Redesigning a nanobody against a Streptomyces IclR-ED domain-containing protein

This site on an IclR-ED domain-containing protein from Streptomyces poses a problem of mixed chemistry. Small, largely nonpolar side chains lie among polar ones across strands, loops and a stretch of helix. A binder must cover the former without stranding the latter, since a polar group buried without a partner costs energy. All structures and outcomes here came from a predictive model rather than measurement, and real binding may differ.

Target sequence: MDTDLQKLAGHLQKRGLCAALDDSETTLRTANPLSAHLTEQIATTEGRYITSFGYEIGERGHEASCAERIAHILAVPVQTGPREKAS

Starting nanobody: QVQLVESGGGLVQPGGSLRLSCAASGSIADFKLTGWYRQAPGKQRELVAHITSYGVTNYADSVKGRFTISRDNAKNTVYLQMNSLKPEDTAVYYCNERSLTWSKSSGGFPEVYESWGQGTQVTVSS

Co-folded model of the target and the binder:
């Protein structure tokens, strides 16, 4: 179980992206739900978040900024501030 | 793959309220994005509101503060509560759902399925 990838998934989900761990919980799969060919697979290596193409996203402990970079790569509009939820 | 059944449209006076429902046939997916689009005569179809399977919502500026989208996962149903209705809200409202699923053989790209409801007329008129 990789709590680093779970933390990153939560930040991606808050930005409206699809973000789910694979069955082995070693790879985080993420996609832009409006353009699902825009996808990434993220793994951790030595405290770093790395894409399947070897691109370094950032380090553990910086999940919010990592999620922002991933959202940019996946062409998802970046929003700042709290989102309003129906309760 | 997913069948969407819409209900709740109709005729209402300005200032009134309506609640639209979109019941899905239920399917297993890693992610769902469900929402409402509307199209008035002579205009392009526009997003009204959508909600992810994680509960994250998004609204068009023209409906913020008046409309609320919500999801009941037990019923596979998404609701659009429309308050303070205006004549400008008159349109055919369409439910839409996109689902994404990774299969073991997909090679890292999700399988995407999209469904549309038949549309329900909302008319706001005195």

Numbering is sequential along each chain, not by an antibody scheme. All changes were in the nanobody, whose binding loops are CDR1, CDR2 and CDR3, and each round started from the best design so far.

Round 1. W102F, in CDR3, was predicted to be harmless. Trp102 had lain against target Cys18, Arg29, Thr30 and Ala31, and Phe102 traded Ala31 for Ala20. A smaller aromatic ring apparently covered these strands about as well. With nothing gained, the starting design stayed.

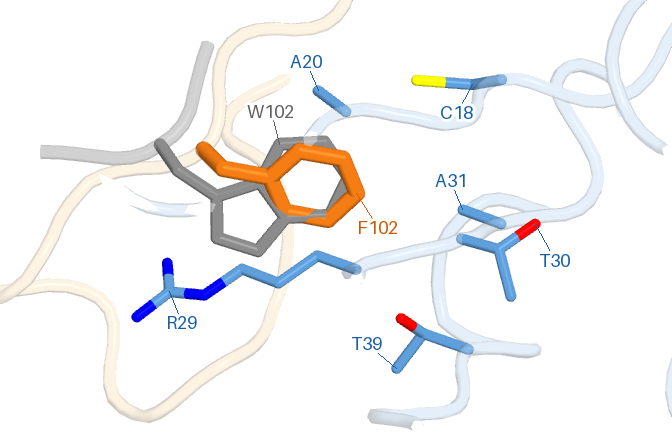
W102F beside target Cys18, Ala20, Arg29, Thr30 and Ala31, with the old side chain gray, the new one orange and target residues blue. Here and below, any dashes link polar atoms that lie close in one sampled model; some don't hold up in repeat predictions, and the text doesn't count them.

Round 2. T57L and N58H in CDR2, with P110L in CDR3, left computed binding about level. Neither CDR2 replacement held a steady contact. Leu110 settled against target Ala36, which proline had only grazed. Nanobody Trp102 gained target Thr39 while Phe109 lost target His37, so gains and losses may have cancelled. None was kept.

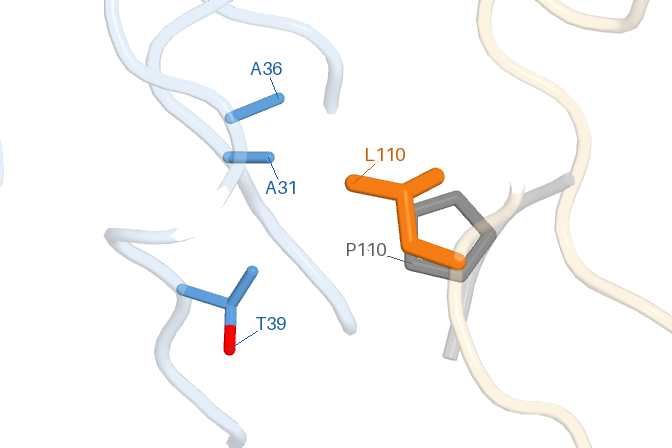
P110L near target Ala31, Ala36 and Thr39.

Round 3. With F31N in CDR1, T57D in CDR2 and F109Y in CDR3, computed binding went up. Phe31 had rested on target Cys18 and Pro33. Asn31 kept Cys18 and hydrogen-bonded to the target's Ala19 backbone, a suitable job for a small amide. Nanobody Tyr54 switched its hydrogen bond from that backbone to target Gln13. Asp57 made no steady contact, and Tyr109 kept target His37 but lost Thr39. The credit could not be divided, and all three were carried forward.

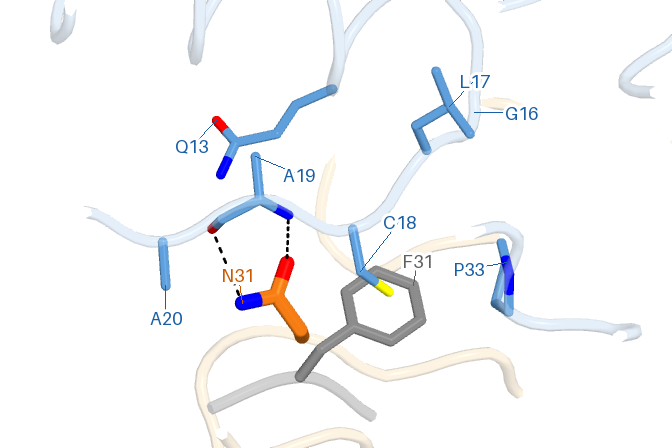
F31N among target Gln13, Cys18, Ala19 and Pro33.

Round 4. L100F, in CDR3, was predicted to be helpful. Leu100 had touched target Cys18 and Pro33, and Phe100 reached Ala36 as well. The broader ring probably filled this nonpolar patch more completely. This variant became the best design so far.

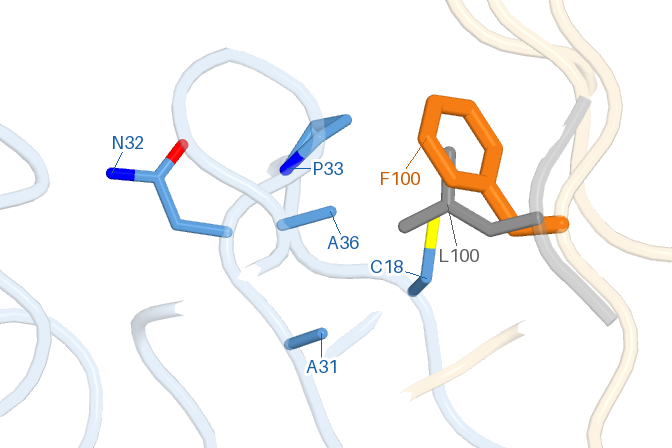
L100F against target Cys18, Pro33 and Ala36.

Round 5. A variant with L33W in CDR1, T52M in CDR2 and Y109L in CDR3 was predicted to bind much worse. Trp33 kept leucine's contacts with target Pro33 and Leu34, and Met52 lay on target Gly16 and Pro33, where threonine had only brushed Gly16. Leu109 held target His37 but lost Thr39. Crowding or the missing ring might have been responsible, but the contacts did not settle it.

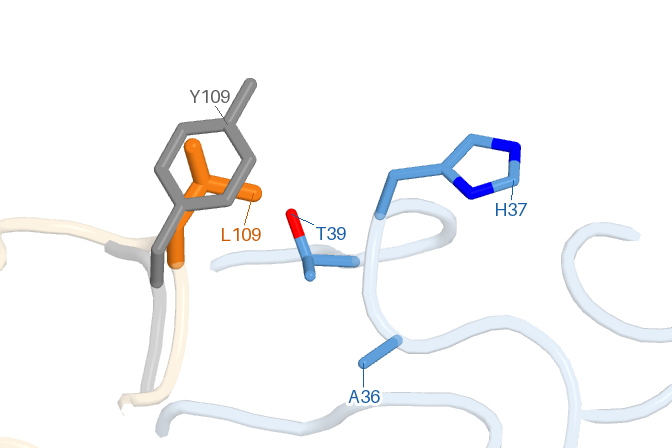
Y109L near target Ala36, His37 and Thr39.

Round 6. W102L, P110F and V112E, all in CDR3, sent computed binding sharply down. The pose shifted, with Leu102 lying against target Ala20, Asp22 and Arg29 while Phe110 took over the strand surface that tryptophan had covered. Glu112 found no steady partner. Nanobody Phe100 lost target Ala36 and Tyr109 lost target His37, suggesting that a ring supplied from elsewhere in the loop disturbed the surrounding fit.

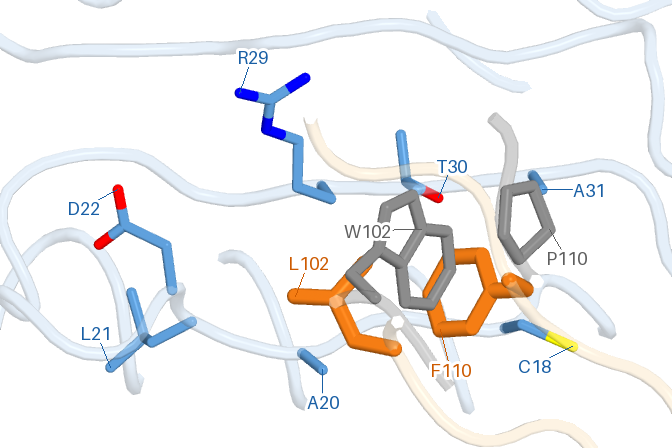
W102L and P110F around target Cys18, Ala20, Asp22, Arg29, Thr30 and Ala31.

Round 7. T52I in CDR2, with F100L and S103L in CDR3, was predicted to be very harmful. Ile52 gained contact with target Gly16 and Pro33, Leu100 touched the same residues as phenylalanine, and Leu103, like serine, only skimmed target Arg29. These contacts did not explain the drop, although undoing round 4 plausibly contributed.

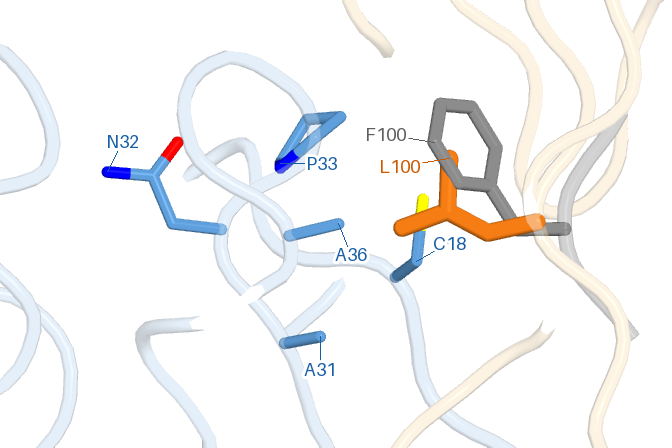
F100L beside target Cys18, Pro33 and Ala36.

Round 8. The CDR3 changes G108S, E111D and Y113E gave a design predicted to bind better. Gly108 had hardly reached target Thr39 and Gln41, whereas Ser108 hydrogen-bonded to the first and rested against the second. A small hydroxyl suits such polar neighbours. Positions 111 and 113 made no steady contact before or after, though indirect effects remained possible. All three entered the best design so far.

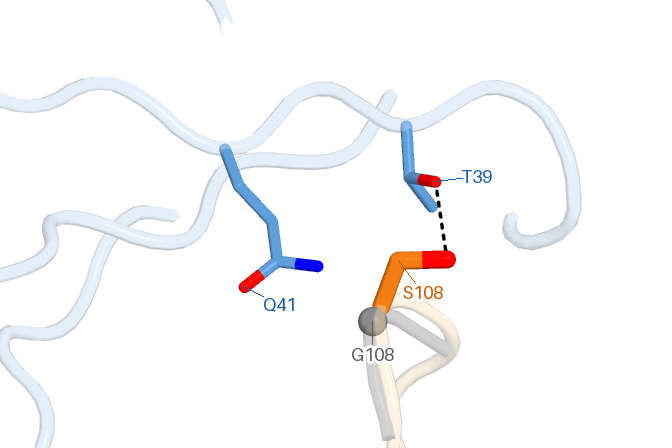
G108S next to target Thr39 and Gln41.

Round 9. Computed binding fell steeply with L33V in CDR1 and Y109T and P110I in CDR3. Leu33 had been at the fringe of the interface, but Tyr109 had covered target His37 and Thr39, and Pro110 target Ala31 and Ala36. The variant had no reliable pose. Losing both a ring and proline's backbone constraint may have unsettled CDR3.

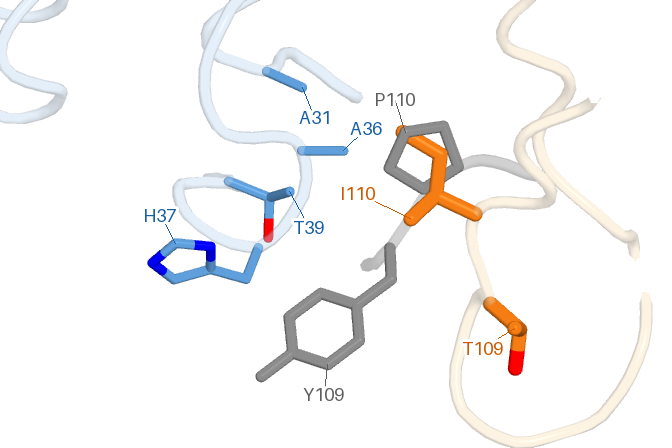
P110I and Y109T with target Ala31, Ala36, His37 and Thr39.

Round 10. L33R in CDR1, Y54L in CDR2 and P110A in CDR3 were together predicted to be very harmful. No dependable complex emerged, so any explanation was tentative. Leucine could not reproduce Tyr54's hydrogen bond to target Gln13, arginine brought charge near the target's nonpolar Pro33 and Leu34, and alanine offered less surface than proline.

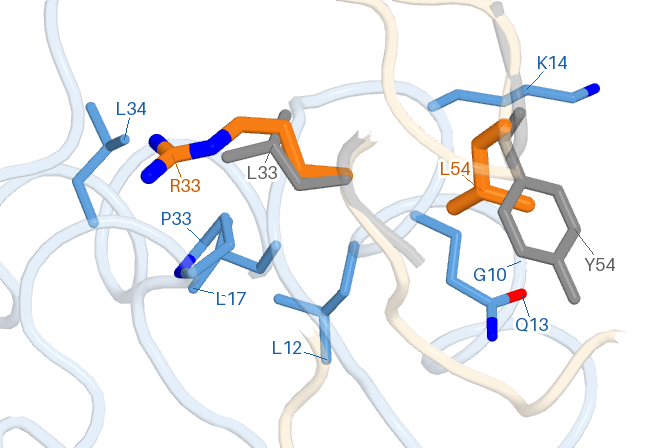
L33R and Y54L, laid onto the earlier design's pose, near target Gln13, Lys14, Pro33 and Leu34.

Round 11. Combining N31F in CDR1, Y54F in CDR2 and S108G in CDR3 drove computed binding far down. Each removed a hydrogen-bonding group: Asn31 had by now been bonding to target Gln13 as well as the Ala19 backbone, Tyr54 to Gln13, and Ser108 to target Thr39. A bond from the nanobody's Ser103 backbone to target Arg29 also vanished. Phe31's contacts with target Leu17, Cys18 and Pro33 apparently could not compensate.

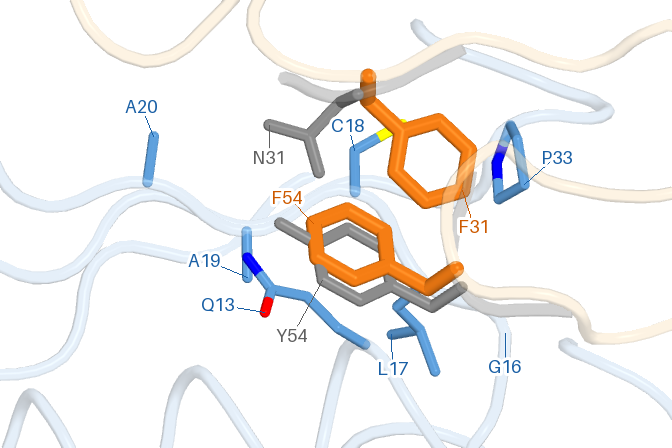
N31F and Y54F around target Gln13, Leu17, Cys18, Ala19 and Pro33.

Round 12. The single CDR3 change W102M was predicted to bind far worse. Methionine kept target Cys18, Ala20, Arg29 and Thr30 but lost Ala19 and Ala31. The pose moved, breaking the hydrogen bonds from nanobody Asn31 to target Gln13, Ser103 to Arg29 and Ser108 to Thr39. Phenylalanine had touched the same four residues at no predicted cost in the starting design, so a flat, rigid ring probably mattered more than hydrophobicity alone.

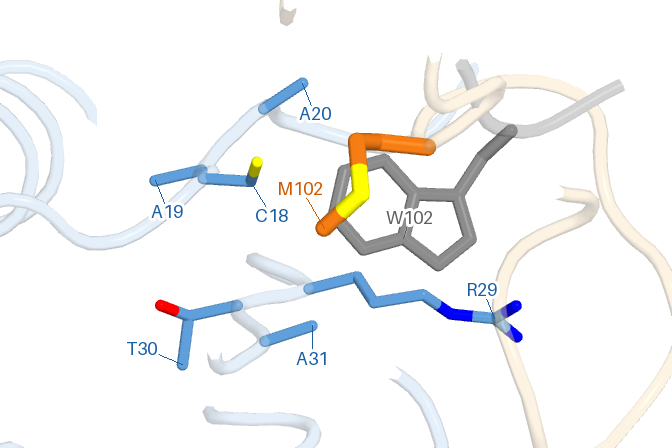
W102M over target Cys18, Ala19, Ala20, Arg29, Thr30 and Ala31.

Round 13. On its own, N31F in CDR1 lowered computed binding greatly. The model could no longer place the nanobody with confidence. Phenylalanine cannot make the amide's bonds to target Gln13 and the Ala19 backbone, which likely helped anchor this design. The result supported, without proving, a role for Asn31 in round 3.

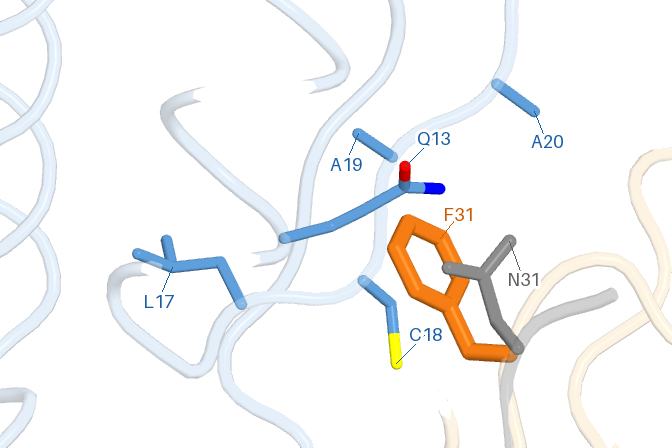
N31F, laid onto the earlier design's pose, beside target Gln13, Cys18 and Ala19.

Round 14. Y54D, in CDR2, was predicted to be strongly harmful. Asp54 still touched target Gln13 but lost tyrosine's hydrogen bond, and the nanobody's Ser103 backbone let go of target Arg29. Polarity alone seemed insufficient, perhaps because aspartate lacks the reach and surface of a phenol ring.

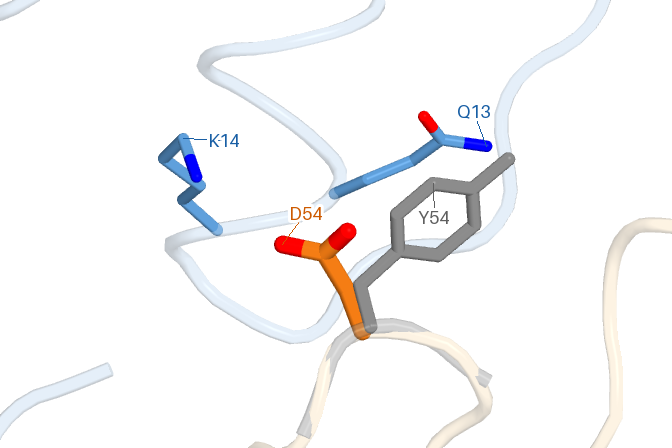
Y54D near target Gln13 and Lys14.

Round 15. With S105Y, S108G and V112Y in CDR3, the nanobody was predicted to bind much worse. Neither new tyrosine found a steady partner, while Gly108 gave up the hydrogen bond to target Thr39 and most contact with Gln41. This fitted a useful role for Ser108 without isolating it.

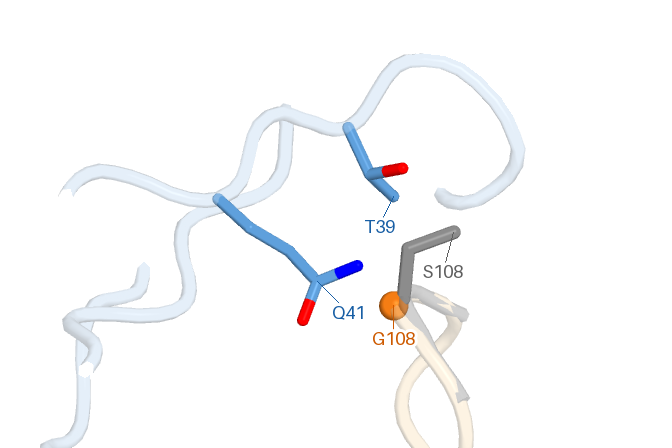
S108G beside target Thr39 and Gln41.

Round 16. N31F in CDR1, Y54F in CDR2 and Y109F in CDR3 brought a large fall in computed binding. Phe109 preserved tyrosine's contacts with target His37 and Thr39, and Phe31 spread over target Gly16, Leu17, Cys18 and Pro33. However, the hydrogen bonds to target Gln13, Ala19 and Arg29 disappeared. As in round 11, nonpolar contact seemed a poor substitute.

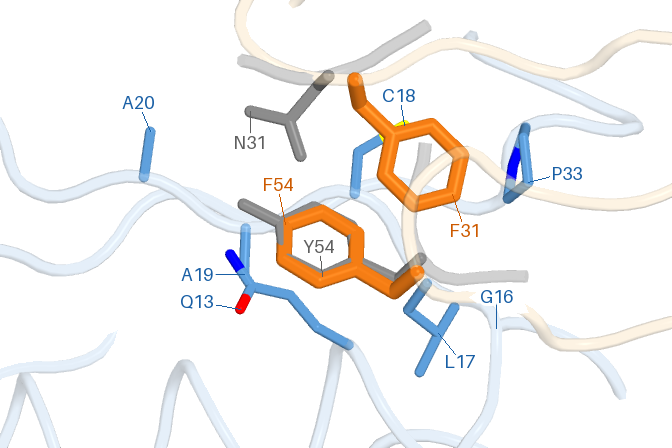
N31F and Y54F among target Gln13, Gly16, Leu17, Cys18, Ala19 and Pro33.

Round 17. The CDR3 set R98F, W102E and P110T was predicted to be severely harmful. No trustworthy pose was found. Arg98 had only brushed target Pro33 and Leu34, so the likelier culprit was a charged glutamate replacing Trp102 over largely nonpolar strands, possibly compounded by losing Pro110.

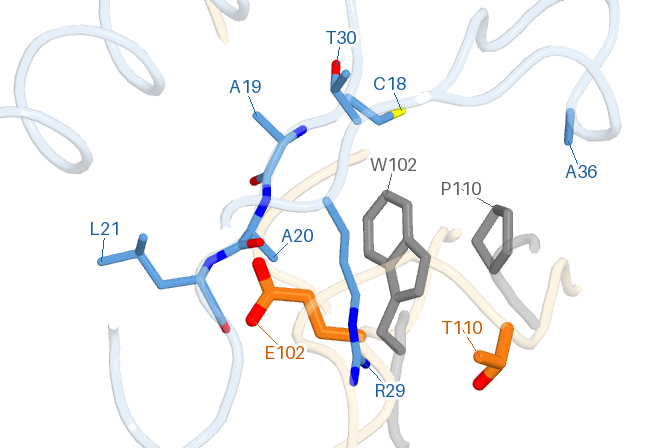
W102E and P110T, laid onto the earlier design's pose, near target Cys18, Ala20, Arg29, Thr30 and Ala36.

Round 18. After L33M in CDR1 and R98D and S108M in CDR3, computed binding dropped heavily. The binding position became uncertain here too. Methionine could not replace Ser108's hydroxyl at target Thr39. Leu33 and Arg98 had touched the target only lightly, but reversing a charge at the base of CDR3 might have altered the loop.

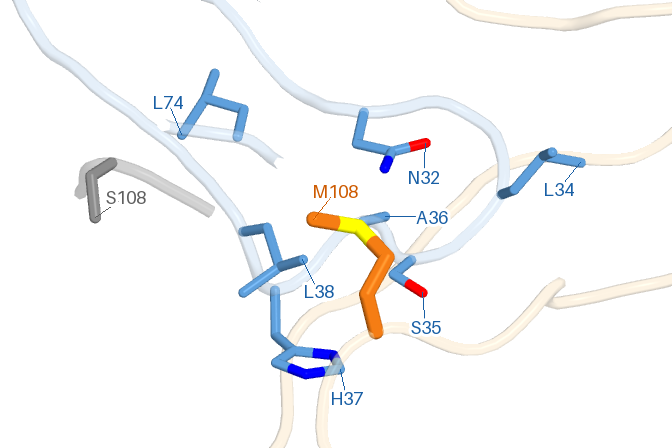
S108M, laid onto the earlier design's pose, near target Leu34, Ala36 and His37.

Round 19. F100V, in CDR3, was predicted to bind far worse. Valine kept target Cys18 and Pro33 but fell short of Ala36, and the nanobody's Ser103 backbone lost its bond to target Arg29. Firmer contacts from nanobody Leu33 and Thr52 did not make up the difference. Together with round 4, this suggested that the patch needed a large side chain.

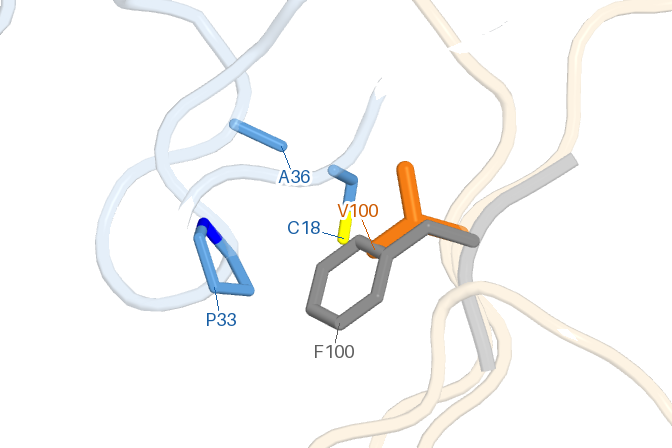
F100V against target Cys18, Pro33 and Ala36.

The best design overall came from round 8 and carried F31N, T57D, L100F, G108S, F109Y, E111D and Y113E. It was predicted to bind far better than the starting nanobody, with a confidently modelled interface.

Final nanobody: QVQLVESGGGLVQPGGSLRLSCAASGSIADNKLTGWYRQAPGKQRELVAHITSYGVDNYADSVKGRFTISRDNAKNTVYLQMNSLKPEDTAVYYCNERSFTWSKSSGSYPDVEESWGQGTQVTVSS

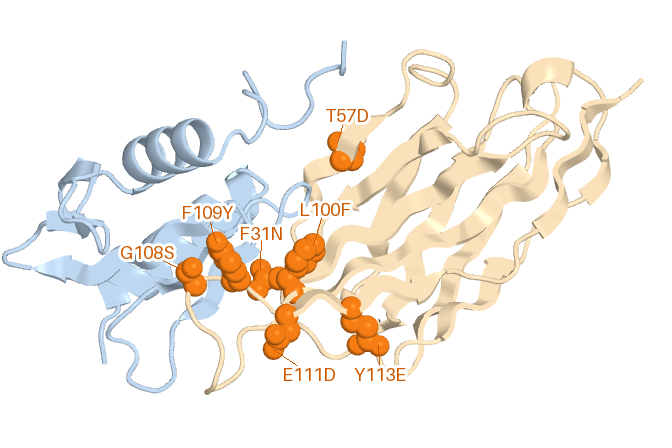
The whole final complex, with the target pale blue, the nanobody pale orange and side chains that differ from the start as orange spheres.

For this target, the predictions favored an aromatic centre bordered by hydrogen bonds. At the centre, nanobody Phe100 covered target Cys18, Pro33 and Ala36, while Trp102 spanned the strands from Cys18 to Ala20 and from Arg29 to Ala31. At the border, the predictions favored a small amide at nanobody position 31, for target Gln13 and the Ala19 backbone, and tyrosine at position 54, also for Gln13. Support for Ser108 at target Thr39, a ring at nanobody position 109 by target His37, and Pro110 by target Ala36 was less direct, since these were only changed in combination.

The predictions argued against smaller aliphatic side chains at nanobody positions 100 and 102, and against exchanging the border's hydrogen bonds for nonpolar bulk. Touching more of the target was not enough when those bonds were lost.